Interviewer: The starting design is a 66-residue minibinder against magnesium-dependent phosphatase-1 from Lipomycetaceae.

The target sequence is: MVNSDESFPKIVVFDLDYTLWQCWCDTHISPPVSRSKSDNAIVDRYGSQMAFYKDVPEILAHLKQNGIKVAAASRTCAPDVAKKMLSLLHVGGTRAIDHFEVLEIYPGSKITHFNFIQKQTGIEYHDMLFFDDETRNKEVEHRLGVKFIFVTEGVTWELYHQAIEEWRDHKKHRKSSK

The binder starts as: MRPFDALDFDDKRGLYKFLKFLDENVGNDERVERYLRRMIERMDGVGLTIEDLRELFERYRERRRR

Computed backbone of the complex, before any changes:
């Protein structure tokens, strides 16, 4: 008999810089930005190109196909650049930005970002999965119970599958807290 | 304590990522100066100078050629 209880998080939350793309958009990108004519990439005023990490478009498509909501939680001080990049990059025939239910993009502790994501979606913290490349942001797991996944070289299929398993384990061992 | 020793784990990783970006995407001496200045601005309060970053970049590139 096949076990059909393969739960998934209700929302996956991504950091942006060095999680979905290999840059700090407030540092490496010089606006205005435009869409590359030949690639799924943006081009800044000096001709610098930036694209998603290789697996990211397929992962975003997968999440949408499976009805899993997506949010961004970014501390960048250039929210306009970040949003513009998401609007110019694409996933298949749609803008990448259209894959995001919530965009929380502004400086400060991500406790604030997650409070707003929870308030806007009604999704409980234990039903969230969070990818971020900075260990300082793991405070959302300790304080709110969001499952944190440390990203070293962008989000990959390997990391995503491992993260789902870790989230499932975290959910099974969810504890009332202090 | 040296300024480099005061960097936390995330800041040290950030510096490595920045040097990697310069090596892979800039590589041009004329443009390097501009990015080093932006990085100094990002790391305000750490005590690194633009010359410190330039030296680190050159050392990074030398190690990668071995």
């Amino acid at each position: 008999m096949v076990n059909s209880d393969e739960s998934f998080p209700k929302i996956v939350v991504f950091d942006l810089d060095y999680t979905l793309w290999q840059c700090w958009c407030d540092t490496h990108i010089s606006p205005p930005v435009s869409r590359s004519k030949s690639d799924n990439a943006i081009v800044d005023r000096y001709g610098s190109q930036m694209a998603f990490y290789k697996d990211v478009p397929e992962i975003l498509a997968h999440l949408k196909q499976n009805g899993i909501k997506v949010a961004a939680a970014s501390r960048t001080c250039a929210p306009d650049v970040a949003k513009k990049m998401l609007s110019l990059l694409h996933v298949g025939g749609t803008r990448a930005i259209d894959h995001f239910e919530v965009l929380e993009i502004y400086p400060g502790s991500k406790i604030t970002h997650f409070n707003f994501i929870q308030k806007q979606t009604g999704i409980e913290y234990h039903d969230m999965l969070f990818f971020d490349d900075e260990t300082r942001n793991k405070e959302v797991e300790h304080r709110l119970g969001v499952k944190f996944i440390f990203v070293t070289e962008g989000v990959t299929w390997e990391l995503y599958h491992q993260a789902i398993e870790e989230w499932r384990d975290h959910k099974k061992h969810r504890k009332s807290s202090k | 304590m040296r300024p480099f020793d005061a960097l936390d784990f995330d800041d040290k990783r950030g510096l490595y990522k920045f040097l990697k970006f310069l090596d892979e995407n800039v590589g041009n001496d004329e443009r390097v100066e501009r990015y080093l200045r932006r990085m100094i601005e990002r790391m305000d309060g750490v005590g690194l100078t633009i010359e410190d970053l330039r030296e680190l970049f050159e050392r990074y590139r030398e190690r990668r050629r071995r």

How does it sit?

Designer: It presents two helices. The first, with the loop before it, reaches the target's Asp133 to Arg136, Phe150 and Thr152, and also Tyr18, Trp24 and His28. The second lies along target loops carrying Trp24, Asp26, Thr27, Tyr46 and Ser48. All structures and binding effects here are computed, not measured, and may be mistaken.

Interviewer: What does the substitution D10L do?

Designer: The binder's Asp10, in the first helix, nestles against target Glu134, hydrogen-bonds to Thr135 and the Arg136 backbone, and forms a salt bridge with Arg136. Replacing it is predicted to be severely damaging, so the starting design remains our reference for comparison. The mutant has no reliable modelled placement, probably because leucine is similar in size but cannot supply those polar bonds.

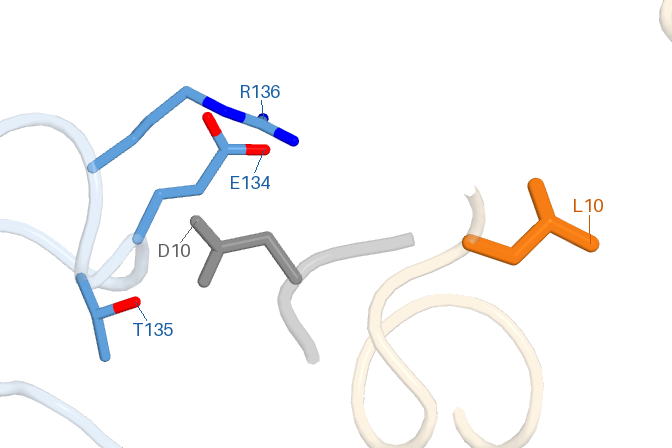
D10L laid onto the earlier pose, with the old side chain gray, the new one orange, and target Glu134, Thr135 and Arg136 blue. In every panel, a dashed line is a polar contact in that particular model; the text counts only contacts that most of the models share.

Interviewer: And F21W?

Designer: Phe21, on the binder's first helix, rests against target His28. The predicted effect is positive, and this mutant becomes the reference. Tryptophan keeps the same partner, and its larger ring system may cover the histidine more fully.

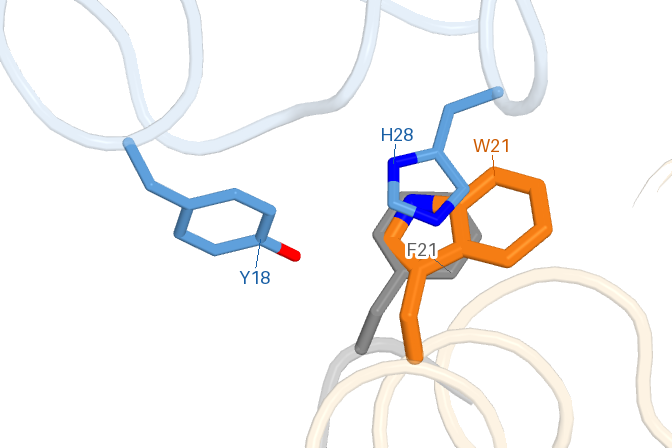
F21W with target Tyr18 and His28.

Interviewer: What about reversing a charge with R34E?

Designer: In the reference, Arg34 on the binder's second helix hydrogen-bonds to target Tyr46. The reversal is predicted to improve binding and is carried forward with F21W. Glutamate also bonds to Tyr46, while binder Arg13 and Lys17 lose links to target Val151 and Asp133, respectively. These contacts do not explain the gain.

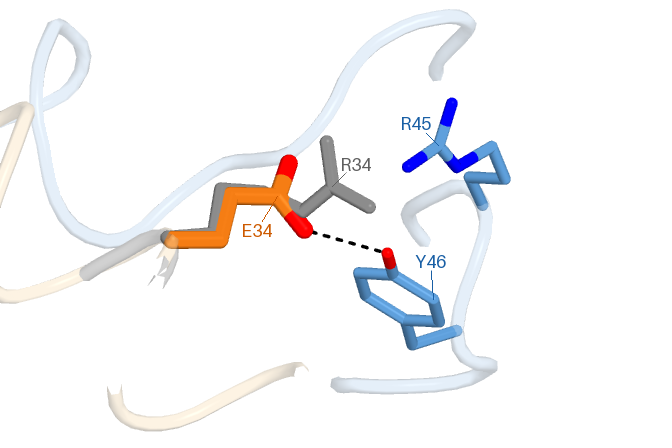
R34E with target Arg45 and Tyr46.

Interviewer: How does N28D fare?

Designer: Asn28 sits in a binder loop and has no persistent contact with the target. The substitution is predicted to be tolerated, with essentially no change, and is not kept. Aspartate finds no partner either, which fits a position outside the interface.

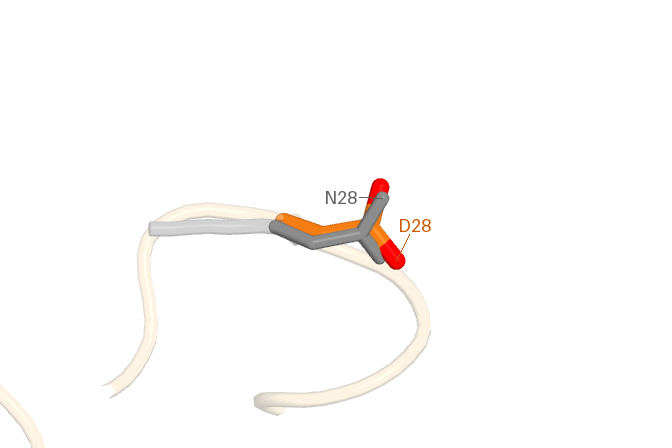
N28D, with no target residue near enough to draw.

Interviewer: R38K swaps one positive side chain for another. What happens?

Designer: Arg38, on the binder's second helix, lies against target Thr27 and hydrogen-bonds to its backbone and to Ser30. Lysine is predicted to impair binding, so arginine stays. All those contacts survive, and binder Arg13 and Phe18 even gain some, so the cause is unclear. Arginine's flat guanidinium group may offer better bonding geometry.

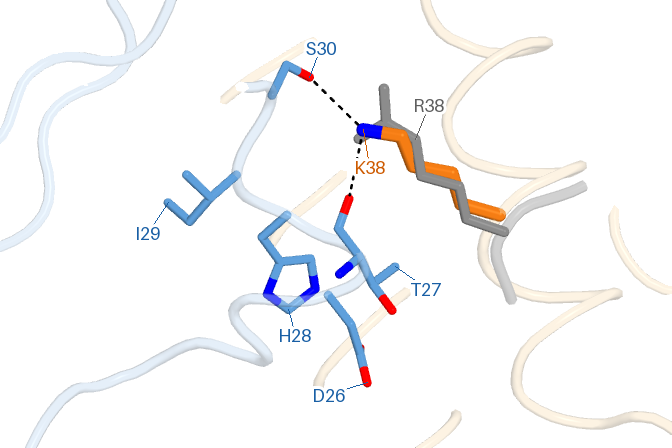
R38K beside the target loop from Asp26 to Ser30.

Interviewer: What comes of Y35E?

Designer: The reference's Tyr35, also on the second helix, leans on target His28. The predicted effect is strongly negative, and the substitution is dropped. No dependable bound arrangement emerges. Glutamate presumably cannot replace the broad ring surface that meets the histidine.

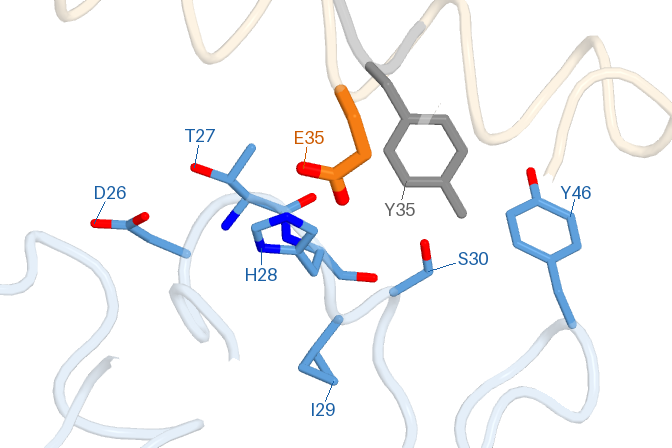
Y35E laid onto the earlier pose, with target Asp26 to Ser30 and Tyr46.

Interviewer: And R42I, further along that helix?

Designer: Binder Arg42 lies against target Trp24 and forms a salt bridge with Asp26. Isoleucine is predicted to be highly damaging, leaving the reference unchanged. It touches target Asp26 and Thr27, but has neither the salt bridge nor the tryptophan contact. A short, nonpolar side chain seems a poor neighbour for that carboxylate.

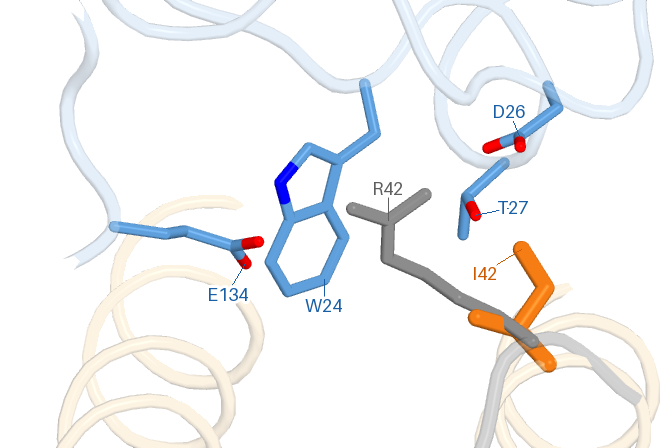
R42I with target Trp24, Asp26, Thr27 and Glu134.

Interviewer: What does an aromatic ring do in R38Y?

Designer: It replaces the binder arginine that bonds to the target's Thr27 backbone and Ser30. This is predicted to impair binding greatly and is not adopted. The mutant cannot be placed with confidence. A rigid, neutral ring probably cannot reproduce arginine's bonds to this loop.

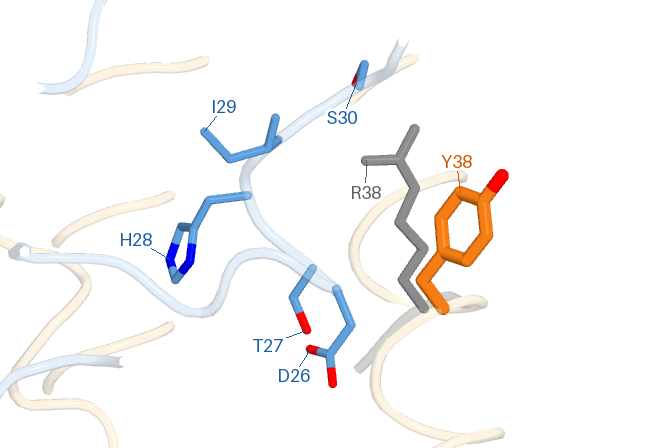
R38Y laid onto the earlier pose, with target Asp26 to Ser30.

Interviewer: How about D11K?

Designer: Asp11, on the binder's first helix, pairs with the charge of target Arg136. The predicted effect is negative, so aspartate stays. Lysine finds no lasting partner, and binder Asp8 and Asp10 lose their salt bridges to Arg136 too. That suggests the aspartates hold the arginine as a group, which a positive charge disrupts.

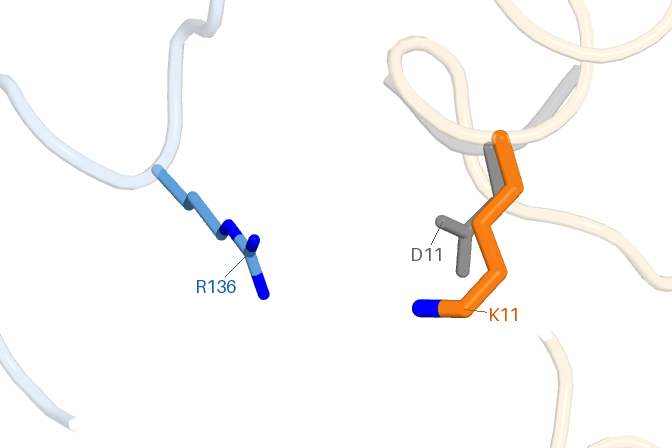
D11K with target Arg136.

Interviewer: G14K adds a side chain where there is none. What follows?

Designer: Gly14, in the binder's first helix, only grazes target Trp24. The addition is predicted to be damaging and is left out. Lysine meets target Trp24 and Glu134 and forms a salt bridge with the latter, but also comes close to the positive Arg136. Repulsion there may outweigh the new contacts.

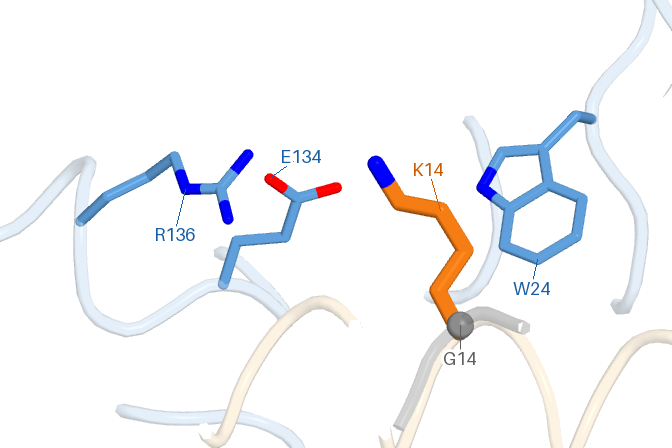
G14K with target Trp24, Glu134 and Arg136.

Interviewer: What about D8N?

Designer: Asp8, in the loop before the binder's first helix, forms a salt bridge with target Arg136. Its neutral counterpart is predicted to impair binding, and the reference stands. Asparagine makes no consistent contact, and binder Asp10 and Asp11 also lose their bridges to Arg136. Since the shape hardly changes, charge is the likely requirement.

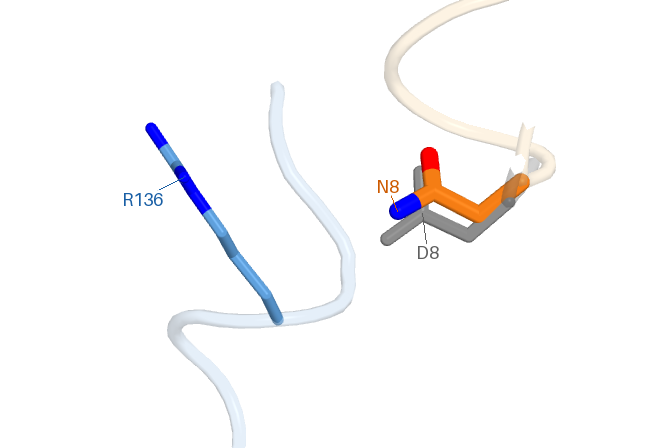
D8N with target Arg136.

Interviewer: And R31W?

Designer: Arg31, on the binder's second helix, rests on target Tyr46. Here the predicted effect is negative, so arginine is retained. Tryptophan also rests on Tyr46, but binder Glu34 loses its hydrogen bond to that residue. The bulky ring may disturb its neighbour, at a cost that new bonds from binder Arg13 and Lys17 do not repay.

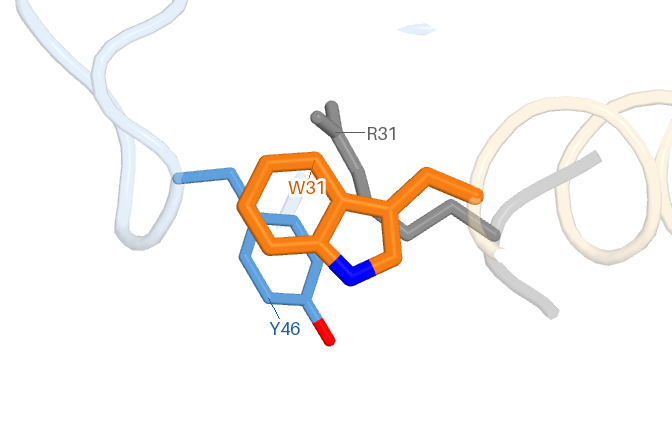
R31W with target Tyr46.

Interviewer: How does R38L compare with the reference?

Designer: Binder Arg38 spans target Thr27 and Ser30, hydrogen-bonding to both. Leucine is predicted to be very damaging and is set aside. It merely brushes Thr27, and binder Phe18 and Glu34 lose contacts with target Thr27 and Tyr46, respectively, although binder Arg13 and Lys17 gain some. Leucine apparently lacks the reach and the hydrogen-bond donors for this site.

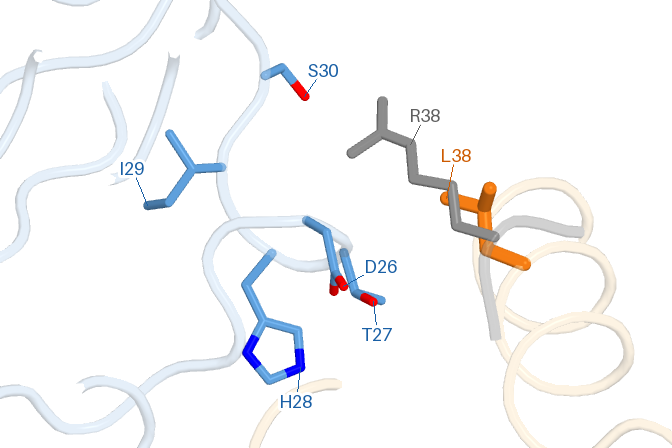
R38L beside target Asp26 to Ser30.

Interviewer: What happens with R13H?

Designer: Arg13, on the binder's first helix, hydrogen-bonds to the backbones of target Asp133 and Thr152 and forms a salt bridge with Asp133. Histidine is predicted to impair binding and is not kept. It has no regular contact with the target, plausibly because it is shorter and mostly uncharged.

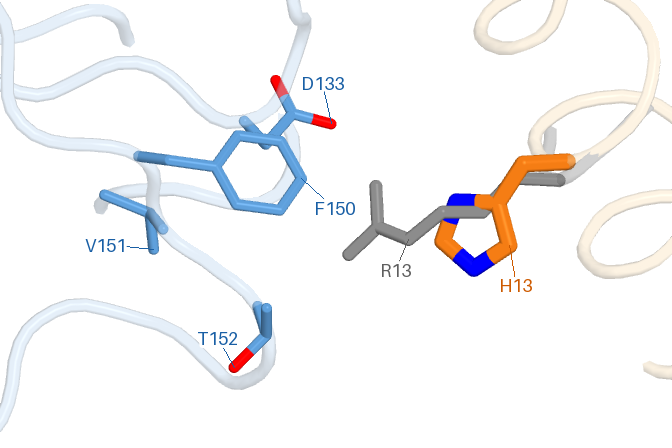
R13H with target Asp133, Phe150, Val151 and Thr152.

Interviewer: And the charge reversal R38E?

Designer: The binder's arginine donates a hydrogen bond to the target's Thr27 backbone and also bonds to Ser30. With glutamate, the predicted effect is strongly negative, so the reference holds. No trustworthy pose is found. A carboxylate cannot donate to a backbone carbonyl, and nearby target Asp26 might repel it. Lysine costs less than tyrosine, leucine or glutamate, which points to a need for a long, positive donor.

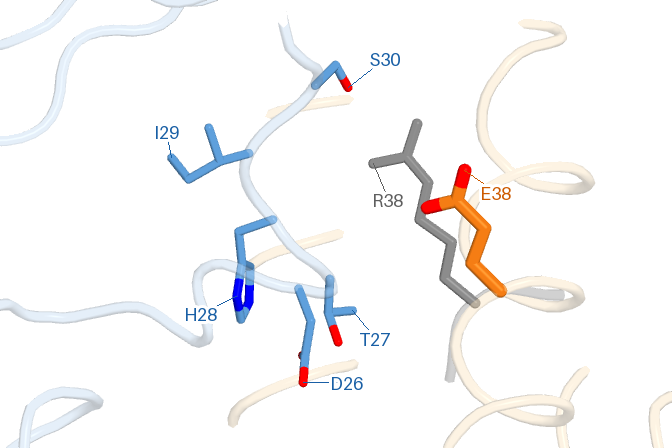
R38E laid onto the earlier pose, with target Asp26 to Ser30.

Interviewer: What does R13N do?

Designer: It removes the binder arginine linking target Asp133 and Thr152. The change is predicted to be damaging, and arginine remains. Asparagine has no settled partner, and the binder shifts. Its Lys17 and Arg38 gain contacts, while its Asp8, Phe9 and Asp10 lose some along target Glu134 to Arg136. As with histidine, being polar seems insufficient without arginine's length and charge.

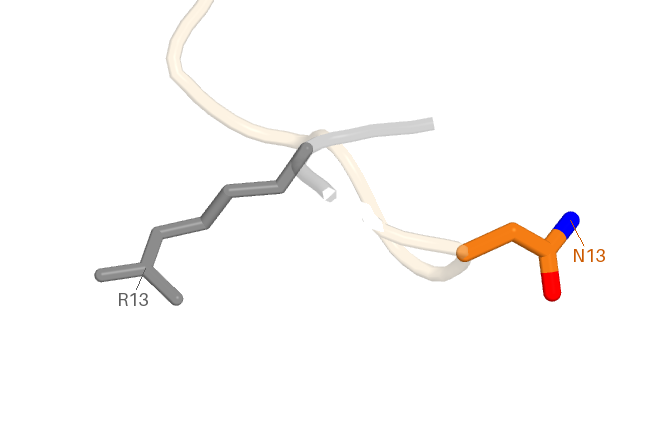
R13N with the old binder laid onto the new pose and no target residue near enough to draw.

Interviewer: What about M39A?

Designer: Met39, on the binder's second helix, sits against target Trp24. Alanine is predicted to be advantageous, and this mutant becomes the reference. It only skims target Thr27, but binder Arg38 now presses against target Ser30, while binder Arg42 adds a salt bridge to target Asp17 and closer contact with Asp26. Removing bulk may let both arginines settle in.

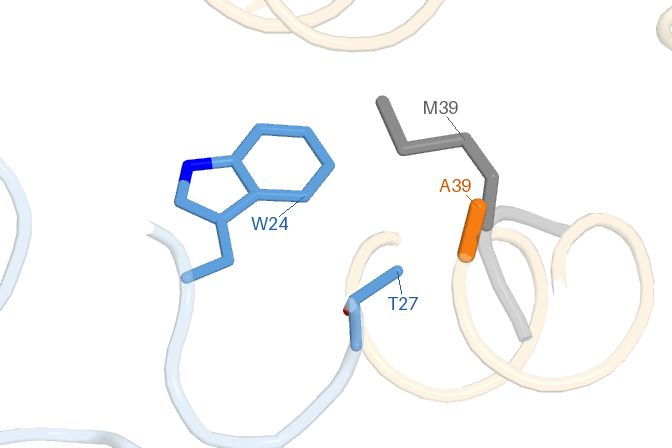
M39A with target Trp24 and Thr27.

Interviewer: Which design comes out best overall?

Designer: The one combining F21W, R34E and M39A. Together they are predicted to improve binding greatly over the start, and the interface is modelled with confidence.

Its sequence is: MRPFDALDFDDKRGLYKFLKWLDENVGNDERVEEYLRRAIERMDGVGLTIEDLRELFERYRERRRR

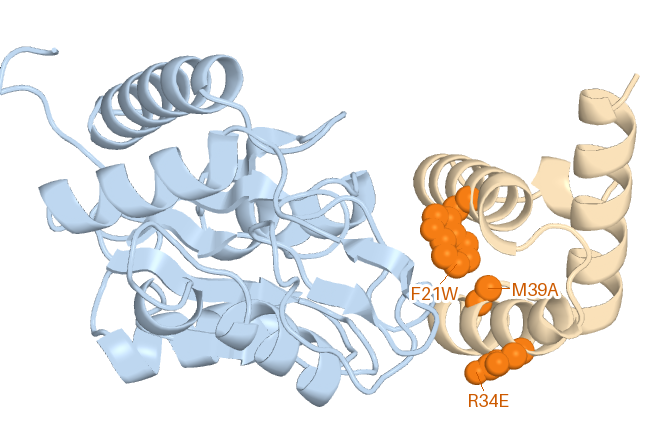
The final complex, with the target pale blue, the binder pale orange, and the F21W, R34E and M39A side chains as orange spheres.

Interviewer: So what does this target want from a binder?

Designer: The predictions favor aspartates at binder positions 8, 10 and 11, gathered around target Arg136. They also favor arginines at binder position 13 for target Asp133 and Thr152, at 38 for target Thr27 and Ser30, and at 42 for target Asp17, Trp24 and Asp26. Aromatic rings suit target His28, as supplied by binder Trp21 and Tyr35. Near target Tyr46, the preferred binder residues are Arg31 and Glu34, and at binder position 39, small alanine is favored over methionine.

They argue against removing charge from the acidic cluster, putting lysine near target Arg136, replacing the interface arginines at 13, 31, 38 or 42, or trading binder Tyr35 for an acid. A new contact alone does not ensure a predicted gain, so each side chain is best judged along with its effect on its neighbours.